Engineer: What is the target?

Analyst: A cysteine-rich CPCC domain-containing protein from Bacillota, possibly just one domain of it. Every structure and binding outcome here is computed, not measured.

Engineer: The target sequence is: MNSKVRCPVCGTEFKGGSFDDCPYCDWTYEFDDYTGMENDTDGVNPISLNQAKKLFSEGKNIWGDPLPPRK

The starting binder, an antibody Fv, is: VH: QVQLVQSGAEVKKPGASVKVSCKASGYTRFPKVIHWVRQAPGQGLEYMGWINTYSGRTNYAQKFQGRVTMTRDTSISTVYMEVRRLRSDDTAVYYCATLNSGDHVWGQGTLVTVSS VL: DIVMTQSPSSLSASVGDRVTITCRASQNINNDLHWYQHEPGKAPKLLIYAADDLAGGVTSRFSGSGSGTDFTLTISTLQPEDFATYYCLQNYKDPFTFGGGTKVDIK

Co-folded model of the target and the binder:
């Protein structure tokens, strides 16, 4: 049975693991738990988790582009 | 379409170093992480490590710690992998790759031959 | 490091045979297991990603199954172009690791 991860930015569930990209907001999955790292900018993503969440609240992916249509 | 284009084959003497380039082409955005893998003649695929193309942070497999350096130049969408203090058992084809989701893209490979 | 134990290391088969190759991970890797086909002189070719998803452009003769620690690649009806070496790769945890490979030779 395939397990899914949940994007910490947008909540989208997808099949994959480390370094796989969220198909909705383009966040690259790295950790199950970001406690204490929410503002870190030195991970595999170009921005922090909190910055990505702010963009998501504005209808944007991690690059600032409009979110894609839902699948 | 998207591709990773590597520098050409190299012949080196033991003790020298080699620096292989990998240029991302056709991407809307430079891939976040580039991985390096090698294959020596008659052997399996061997993972070397990765570089974050935005921060320059690296993670090397333990075997390569201290001898391998990965760098990037985001202005030309290129990463580099350098192996120092080459030995004959470093003879291999070296690949750069993106290894995420179902969209794995590999460079064409760079043969590095180390011989006296 | 997560050790990927691939078996068999080699096998001989005829065109038309069903071929089964296995990978065992030394710890749980969920479904973060990918299968590659590799021919000398070419870049590795992704066949199956995330344990059971067929990569784009890959014939449906290839299939994958498993999760956790035990994974299987199946070639339903072996064709002449399938004589190659097959590798599994885990990307669950750094460093990523390959299995030792399975060489499929013509009988």
């Amino acid at each position: 049975m395939n397990s899914k991860v949940r994007c910490p930015v947008c909540g989208t569930e997808f099949k994959g693991g480390s370094f796989d990209d969220c198909p909705y907001c383009d966040w690259t999955y790295e950790f199950d738990d970001y406690t204490g790292m929410e503002n870190d900018t030195d991970g595999v993503n170009p921005i922090s988790l909190n910055q990505a969440k702010k963009l998501f609240s504005e209808g944007k992916n991690i690059w600032g582009d409009p979110l894609p249509p839902r699948k | 379409q998207v591709q990773l284009v590597q520098s050409g084959a190299e012949v080196k003497k033991p003790g020298a170093s080699v620096k292989v380039s990998c240029k991302a082409s056709g991407y809307t955005r430079f891939p976040k992480v580039i991985h390096w893998v090698r294959q020596a003649p008659g052997q399996g695929l061997e993972y070397m490590g990765w570089i974050n193309t935005y921060s320059g942070r690296t993670n090397y497999a333990q075997k390569f710690q201290g001898r391998v350096t990965m760098t990037r130049d985001t202005s030309i969408s290129t990463v580099y992998m350098e192996v120092r203090r080459l030995r004959s058992d470093d003879t291999a084809v070296y690949y750069c790759a993106t290894l995420n989701s179902g969209d794995h893209v590999w460079g064409q490979g760079t043969l590095v031959t180390v011989s006296s | 490091d997560i050790v990927m134990t691939q078996s068999p290391s080699s096998l001989s088969a005829s065109v038309g045979d069903r071929v089964t190759i296995t990978c065992r991970a030394s710890q749980n890797i969920n479904n973060d297991l990918h299968w590659y086909q590799h021919e000398p002189g070419k870049a590795p070719k992704l066949l199956i990603y995330a344990a059971d998803d067929l990569a784009g452009g890959v014939t449906s003769r290839f299939s994958g199954s498993g999760s956790g620690t035990d994974f299987t690649l199946t070639i339903s009806t072996l064709q002449p172009e399938d004589f190659a070496t097959y590798y599994c790769l885990q990307n669950y945890k750094d460093p990523f690791t390959f299995g030792g490979g399975t060489k499929v030779d013509i009988k």

Where is the site?

Analyst: It covers strand residues K15, F19 and D20 and neighboring loops, including T41 to P46 and W63. Numbering is sequential along each chain. Binder residues are marked heavy or light, and the rest are the target's.

At the start, heavy H35, heavy W50 and light F96 gather around F19, while heavy Y54 lies against P46 and W63. Heavy K32 forms a salt bridge with D21, and light D53 with K15.

Engineer: Any binding penalty from light N31I with light D94E?

Analyst: None; the prediction is a bonus. In CDR-L1, light N31 only grazes S3 and G16, whereas isoleucine rests against S3 and K15, whose long aliphatic stem suits a hydrophobic neighbor. In CDR-L3, light 94 trades a faint touch on F19 for a like charge near E30. The isoleucine looks more helpful, but neither mutation is isolated. Both carry forward.

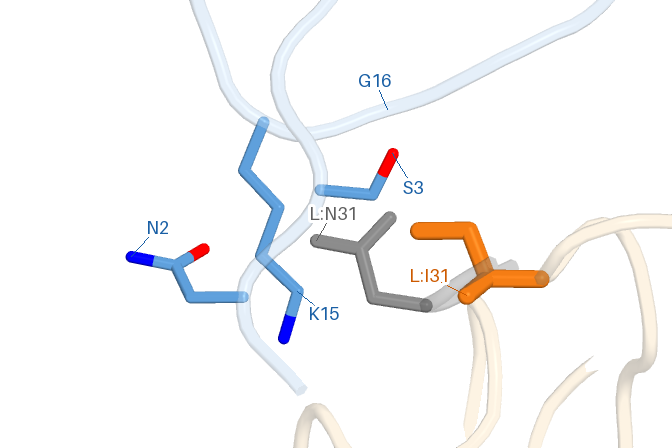
Light N31I near target S3, K15 and G16, with the old side chain gray, the new one orange and target residues blue. In every panel, a dashed line is a polar contact in that particular model; the description keeps to bonds found in a majority of the models.

Engineer: Is heavy S101I an upgrade?

Analyst: No, a large predicted downgrade from the best design so far. This CDR-H3 residue keeps its backbone hydrogen bond to D20 and now presses on K15 and D20. But heavy N52 and light D32 lose hydrogen bonds to the target backbone, suggesting that the extra bulk shifts the fit.

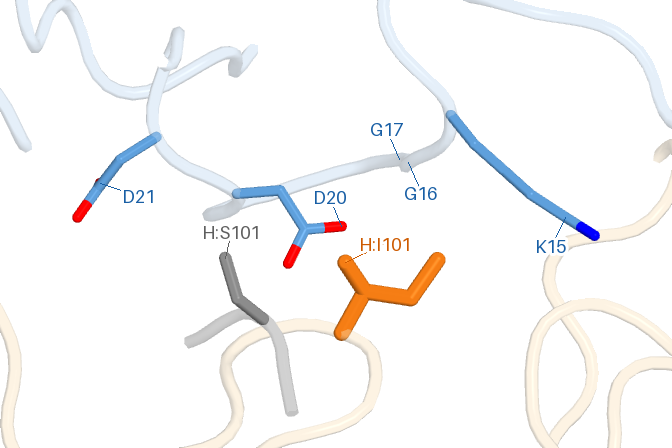
Heavy S101I beside target K15, G16, G17, D20 and D21.

Engineer: Does the binder bind better with heavy S55W and heavy S101I together?

Analyst: No, it is predicted to bind far worse. In CDR-H2, serine hardly reaches T41, while tryptophan hydrogen-bonds to its backbone and lies against T41 and D42. The isoleucine again meets K15 and D20. It does badly alone too, so this says little about the tryptophan, except that it brings no rescue.

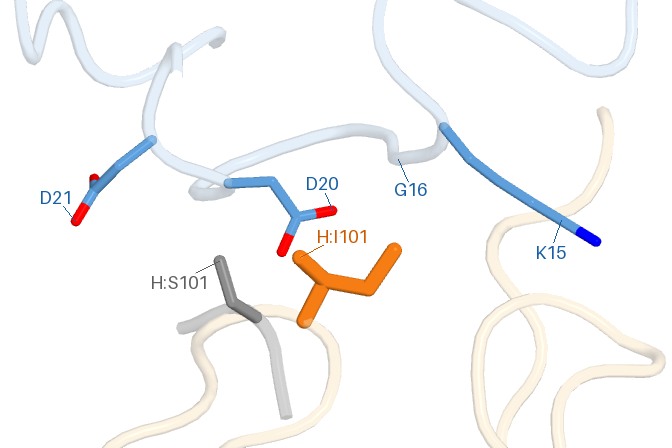
Heavy S101I beside target K15, G16, D20 and D21.

Engineer: Weaker or stronger: the binder with heavy S101E?

Analyst: Weaker, as modelled. The backbone bond to D20 survives, but glutamate brings a larger, negative side chain against that aspartate. Size and charge may both count against it.

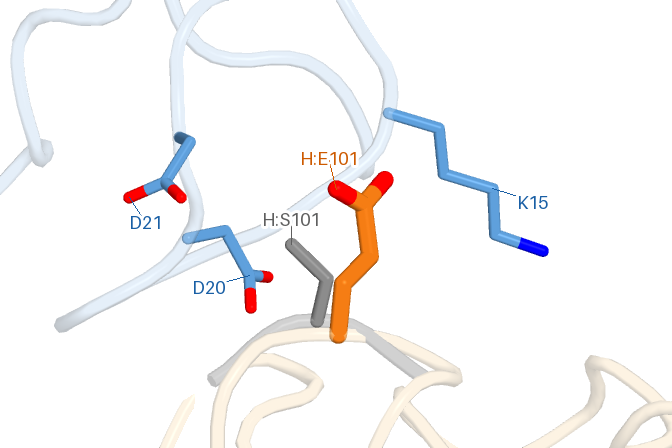
Heavy S101E near target K15, D20 and D21.

Engineer: Any binding penalty from heavy R57N?

Analyst: None; a gain is predicted. In CDR-H2, the arginine simply leans on D42. Asparagine keeps that contact and adds hydrogen bonds to the backbone of T41 and D42, so a short amide seems well matched to this loop. It joins the best design so far.

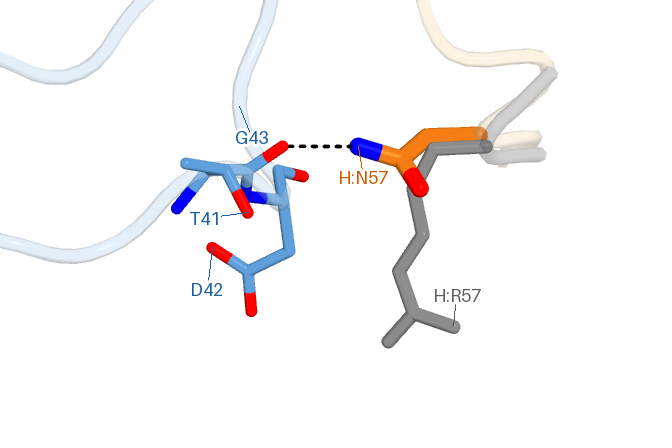
Heavy R57N against target T41, D42 and G43.

Engineer: Is light Y92R an upgrade?

Analyst: No, more of a sidegrade in the prediction. This CDR-L3 position bonds to S18 through its backbone with either residue. Arginine adds a salt bridge to the target's D32, but such pairs often barely repay the cost of shedding water. Tyrosine stays.

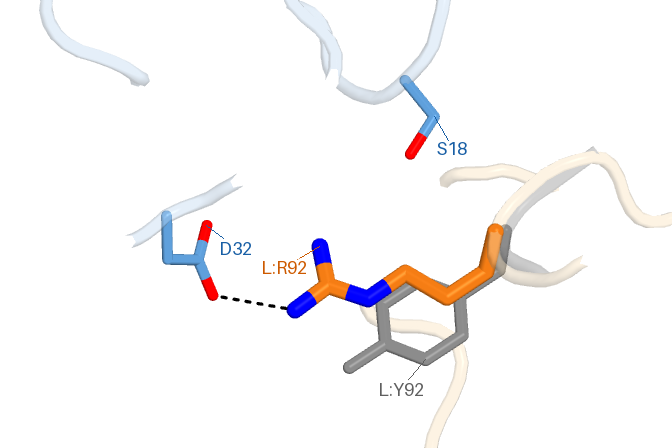
Light Y92R with target S18 and D32.

Engineer: Does it bind better with heavy S55N and heavy N57D?

Analyst: No, the computed result is far worse. Heavy 55 goes from brushing T41 and G43 to bonding with the T41 backbone. Heavy 57 still touches D42 but loses its backbone partners. Aspartate lacks asparagine's hydrogen bond donor and puts negative charge beside D42, a plausible cause.

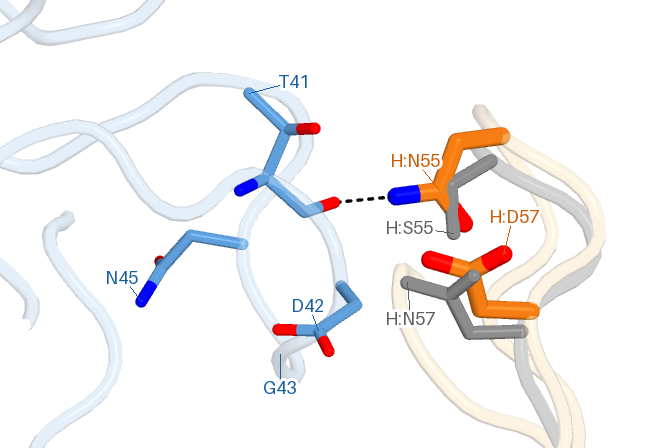
Heavy N57D and heavy S55N near target T41, D42, G43 and N45.

Engineer: Weaker or stronger with heavy S55N and heavy N57L?

Analyst: Predicted weaker, though less severely. Heavy N55 again bonds to T41, while leucine touches D42 without hydrogen bonding. Heavy K32 also loses a salt bridge to D26. The comparison suggests that aspartate is less welcome than leucine at heavy 57, but the shared heavy S55N could contribute to both losses.

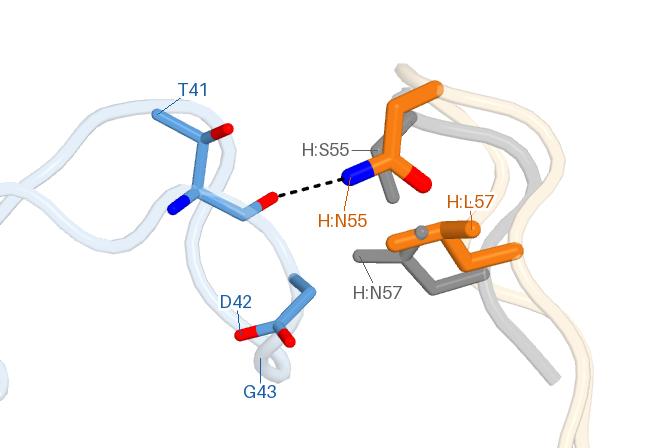
Heavy N57L and heavy S55N beside target T41, D42 and G43.

Engineer: Any penalty from heavy R29A with heavy S101T?

Analyst: Yes, a large predicted penalty. In CDR-H1, alanine gives up arginine's contact with W63 and salt bridge to D65. Threonine adds contact with G16 and hydrogen bonds to G17 and D20, yet heavy N100 loses its bond to D21. Either the lost arginine or crowding at heavy 101 could be responsible.

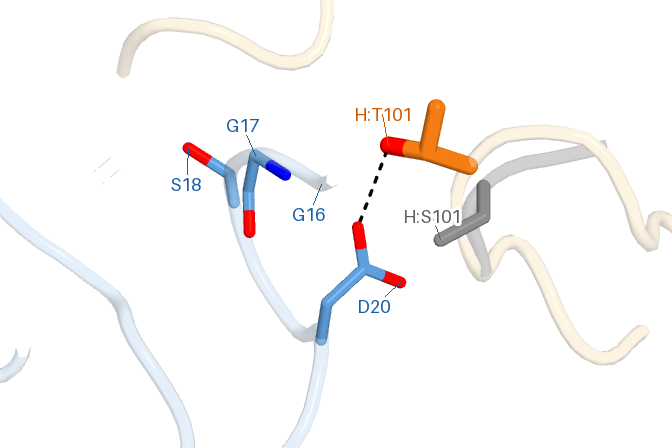
Heavy S101T near target G16, G17, S18 and D20, with the old binder laid onto the new pose.

Engineer: Is heavy N100D an upgrade?

Analyst: No, a modelled downgrade. This CDR-H3 asparagine hydrogen-bonds to D21 and the F19 backbone. Aspartate loses those bonds and sets its charge near D21, which probably outweighs a new bond from heavy S101 to D20.

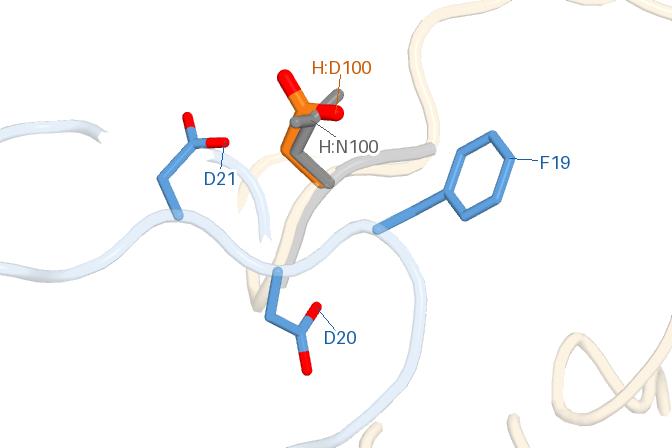
Heavy N100D beside target F19, D20 and D21.

Engineer: Does it bind better with heavy R29F and light F96D?

Analyst: No, it is predicted to be far worse, and the pose is too uncertain to read new contacts from. Phenylalanine cannot replace heavy R29's salt bridge to D65, and light F96D puts a charge where a CDR-L3 ring met F19. Disrupting that aromatic cluster is a reasonable suspect, but the effects aren't separated.

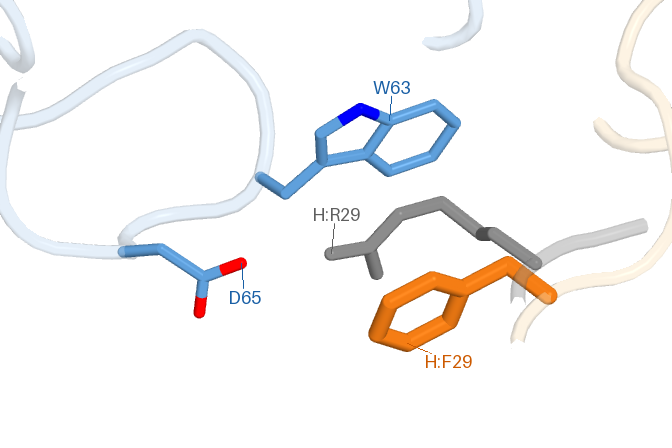
Heavy R29F near target W63 and D65, with the variant laid onto the earlier design's pose.

Engineer: Weaker or stronger with heavy Y54F and light D32I?

Analyst: Weaker, by prediction. In CDR-H2, phenylalanine keeps tyrosine's contacts with P46 and W63. In CDR-L1, isoleucine still meets G17 and removes a like charge near D20. That sounds harmless, so the contacts don't explain the loss.

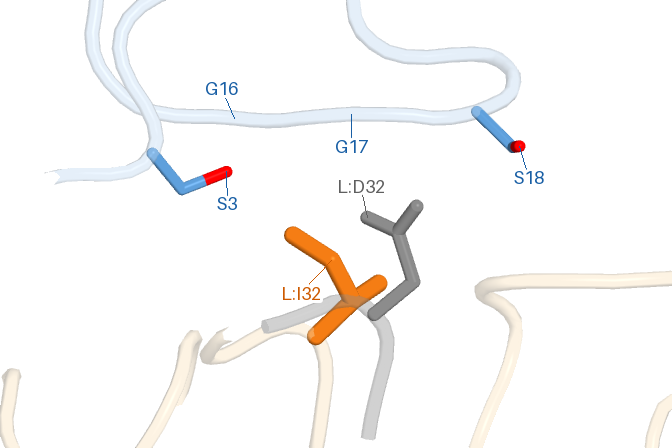
Light D32I near target S3, G16, G17 and S18.

Engineer: Any penalty from light D52Y?

Analyst: Yes, a penalty is predicted. The CDR-L2 aspartate forms a salt bridge with K15, whereas tyrosine only skims M1 and N2. Light I31 loses its contact with K15 too, so the acid may help hold that lysine in place.

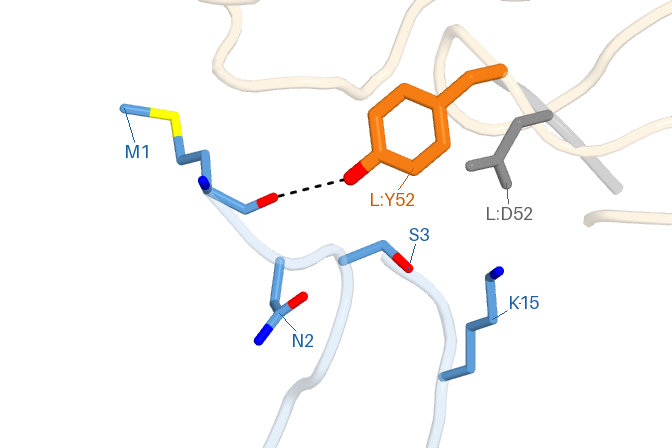
Light D52Y with target M1, N2, S3 and K15.

Engineer: Is heavy Y54I with light D32Q an upgrade?

Analyst: No, a steep predicted downgrade. Isoleucine still reaches P46 and W63, and glutamine meets G17 and bonds to the S18 backbone. But heavy K32 loses its bridge to D26, and heavy N52 its bond to N45. A flat ring may fit better at heavy 54, though the light mutation could share the blame.

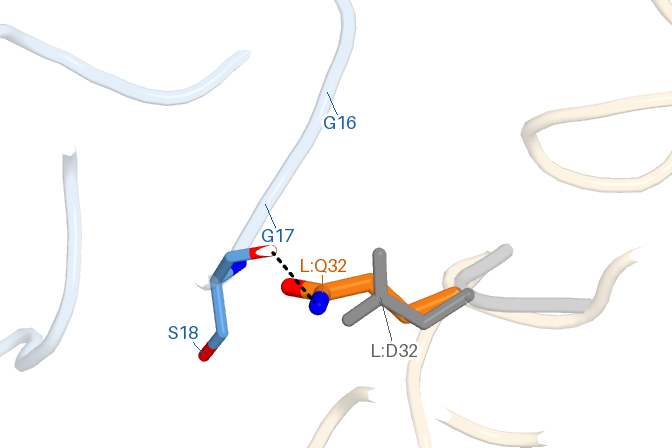
Light D32Q beside target G16, G17 and S18.

Engineer: Does it bind better with heavy R29H?

Analyst: Yes, better in the model. Histidine keeps the contact with W63 and replaces the D65 salt bridge with a hydrogen bond. Elsewhere, heavy N100 and heavy S101 gain contacts with D21, while heavy N57 loses its bond to T41 and light Y92 its bond to S18. A compact polar ring may suit both W63 and D65, though these mixed changes don't settle the reason. The mutation is kept.

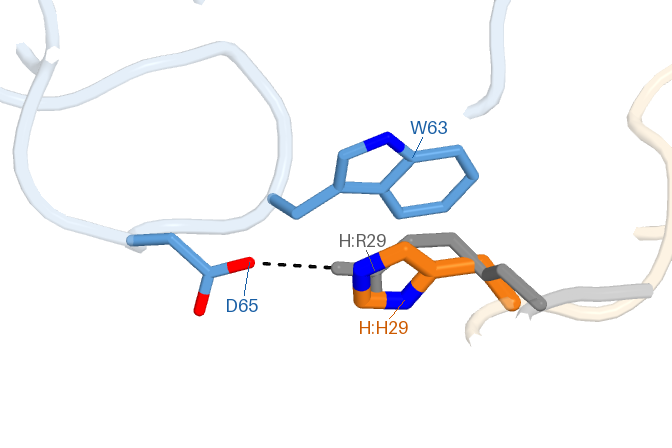
Heavy R29H beside target W63 and D65.

Engineer: Which design is best overall?

Analyst: The one combining heavy R29H, heavy R57N, light N31I and light D94E. It is predicted to bind far better than the start, with a confidently modelled interface.

Its sequence is: VH: QVQLVQSGAEVKKPGASVKVSCKASGYTHFPKVIHWVRQAPGQGLEYMGWINTYSGNTNYAQKFQGRVTMTRDTSISTVYMEVRRLRSDDTAVYYCATLNSGDHVWGQGTLVTVSS VL: DIVMTQSPSSLSASVGDRVTITCRASQNINIDLHWYQHEPGKAPKLLIYAADDLAGGVTSRFSGSGSGTDFTLTISTLQPEDFATYYCLQNYKEPFTFGGGTKVDIK

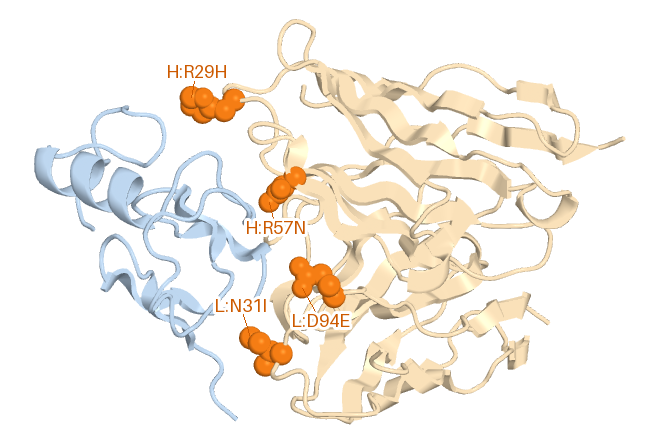
The final complex, with the target pale blue, the binder pale orange and side chains that differ from the start as orange spheres.

Engineer: What does this target want from a binder?

Analyst: The predictions favor keeping the rings of heavy H35, heavy W50 and light F96 around F19, and heavy Y54 against P46 and W63. Charges pair up through heavy K32 with D21 and D26, and light D52 and light D53 with K15, perhaps helped by hydrophobic light I31.

Elsewhere they favor compact polar side chains: histidine at heavy 29, asparagine at heavy 57 and heavy 100, and serine at heavy 101. They argue against bulk at heavy 101, acids on the heavy chain facing D20, D21 or D42, and giving up the salt bridge from light D52 to K15.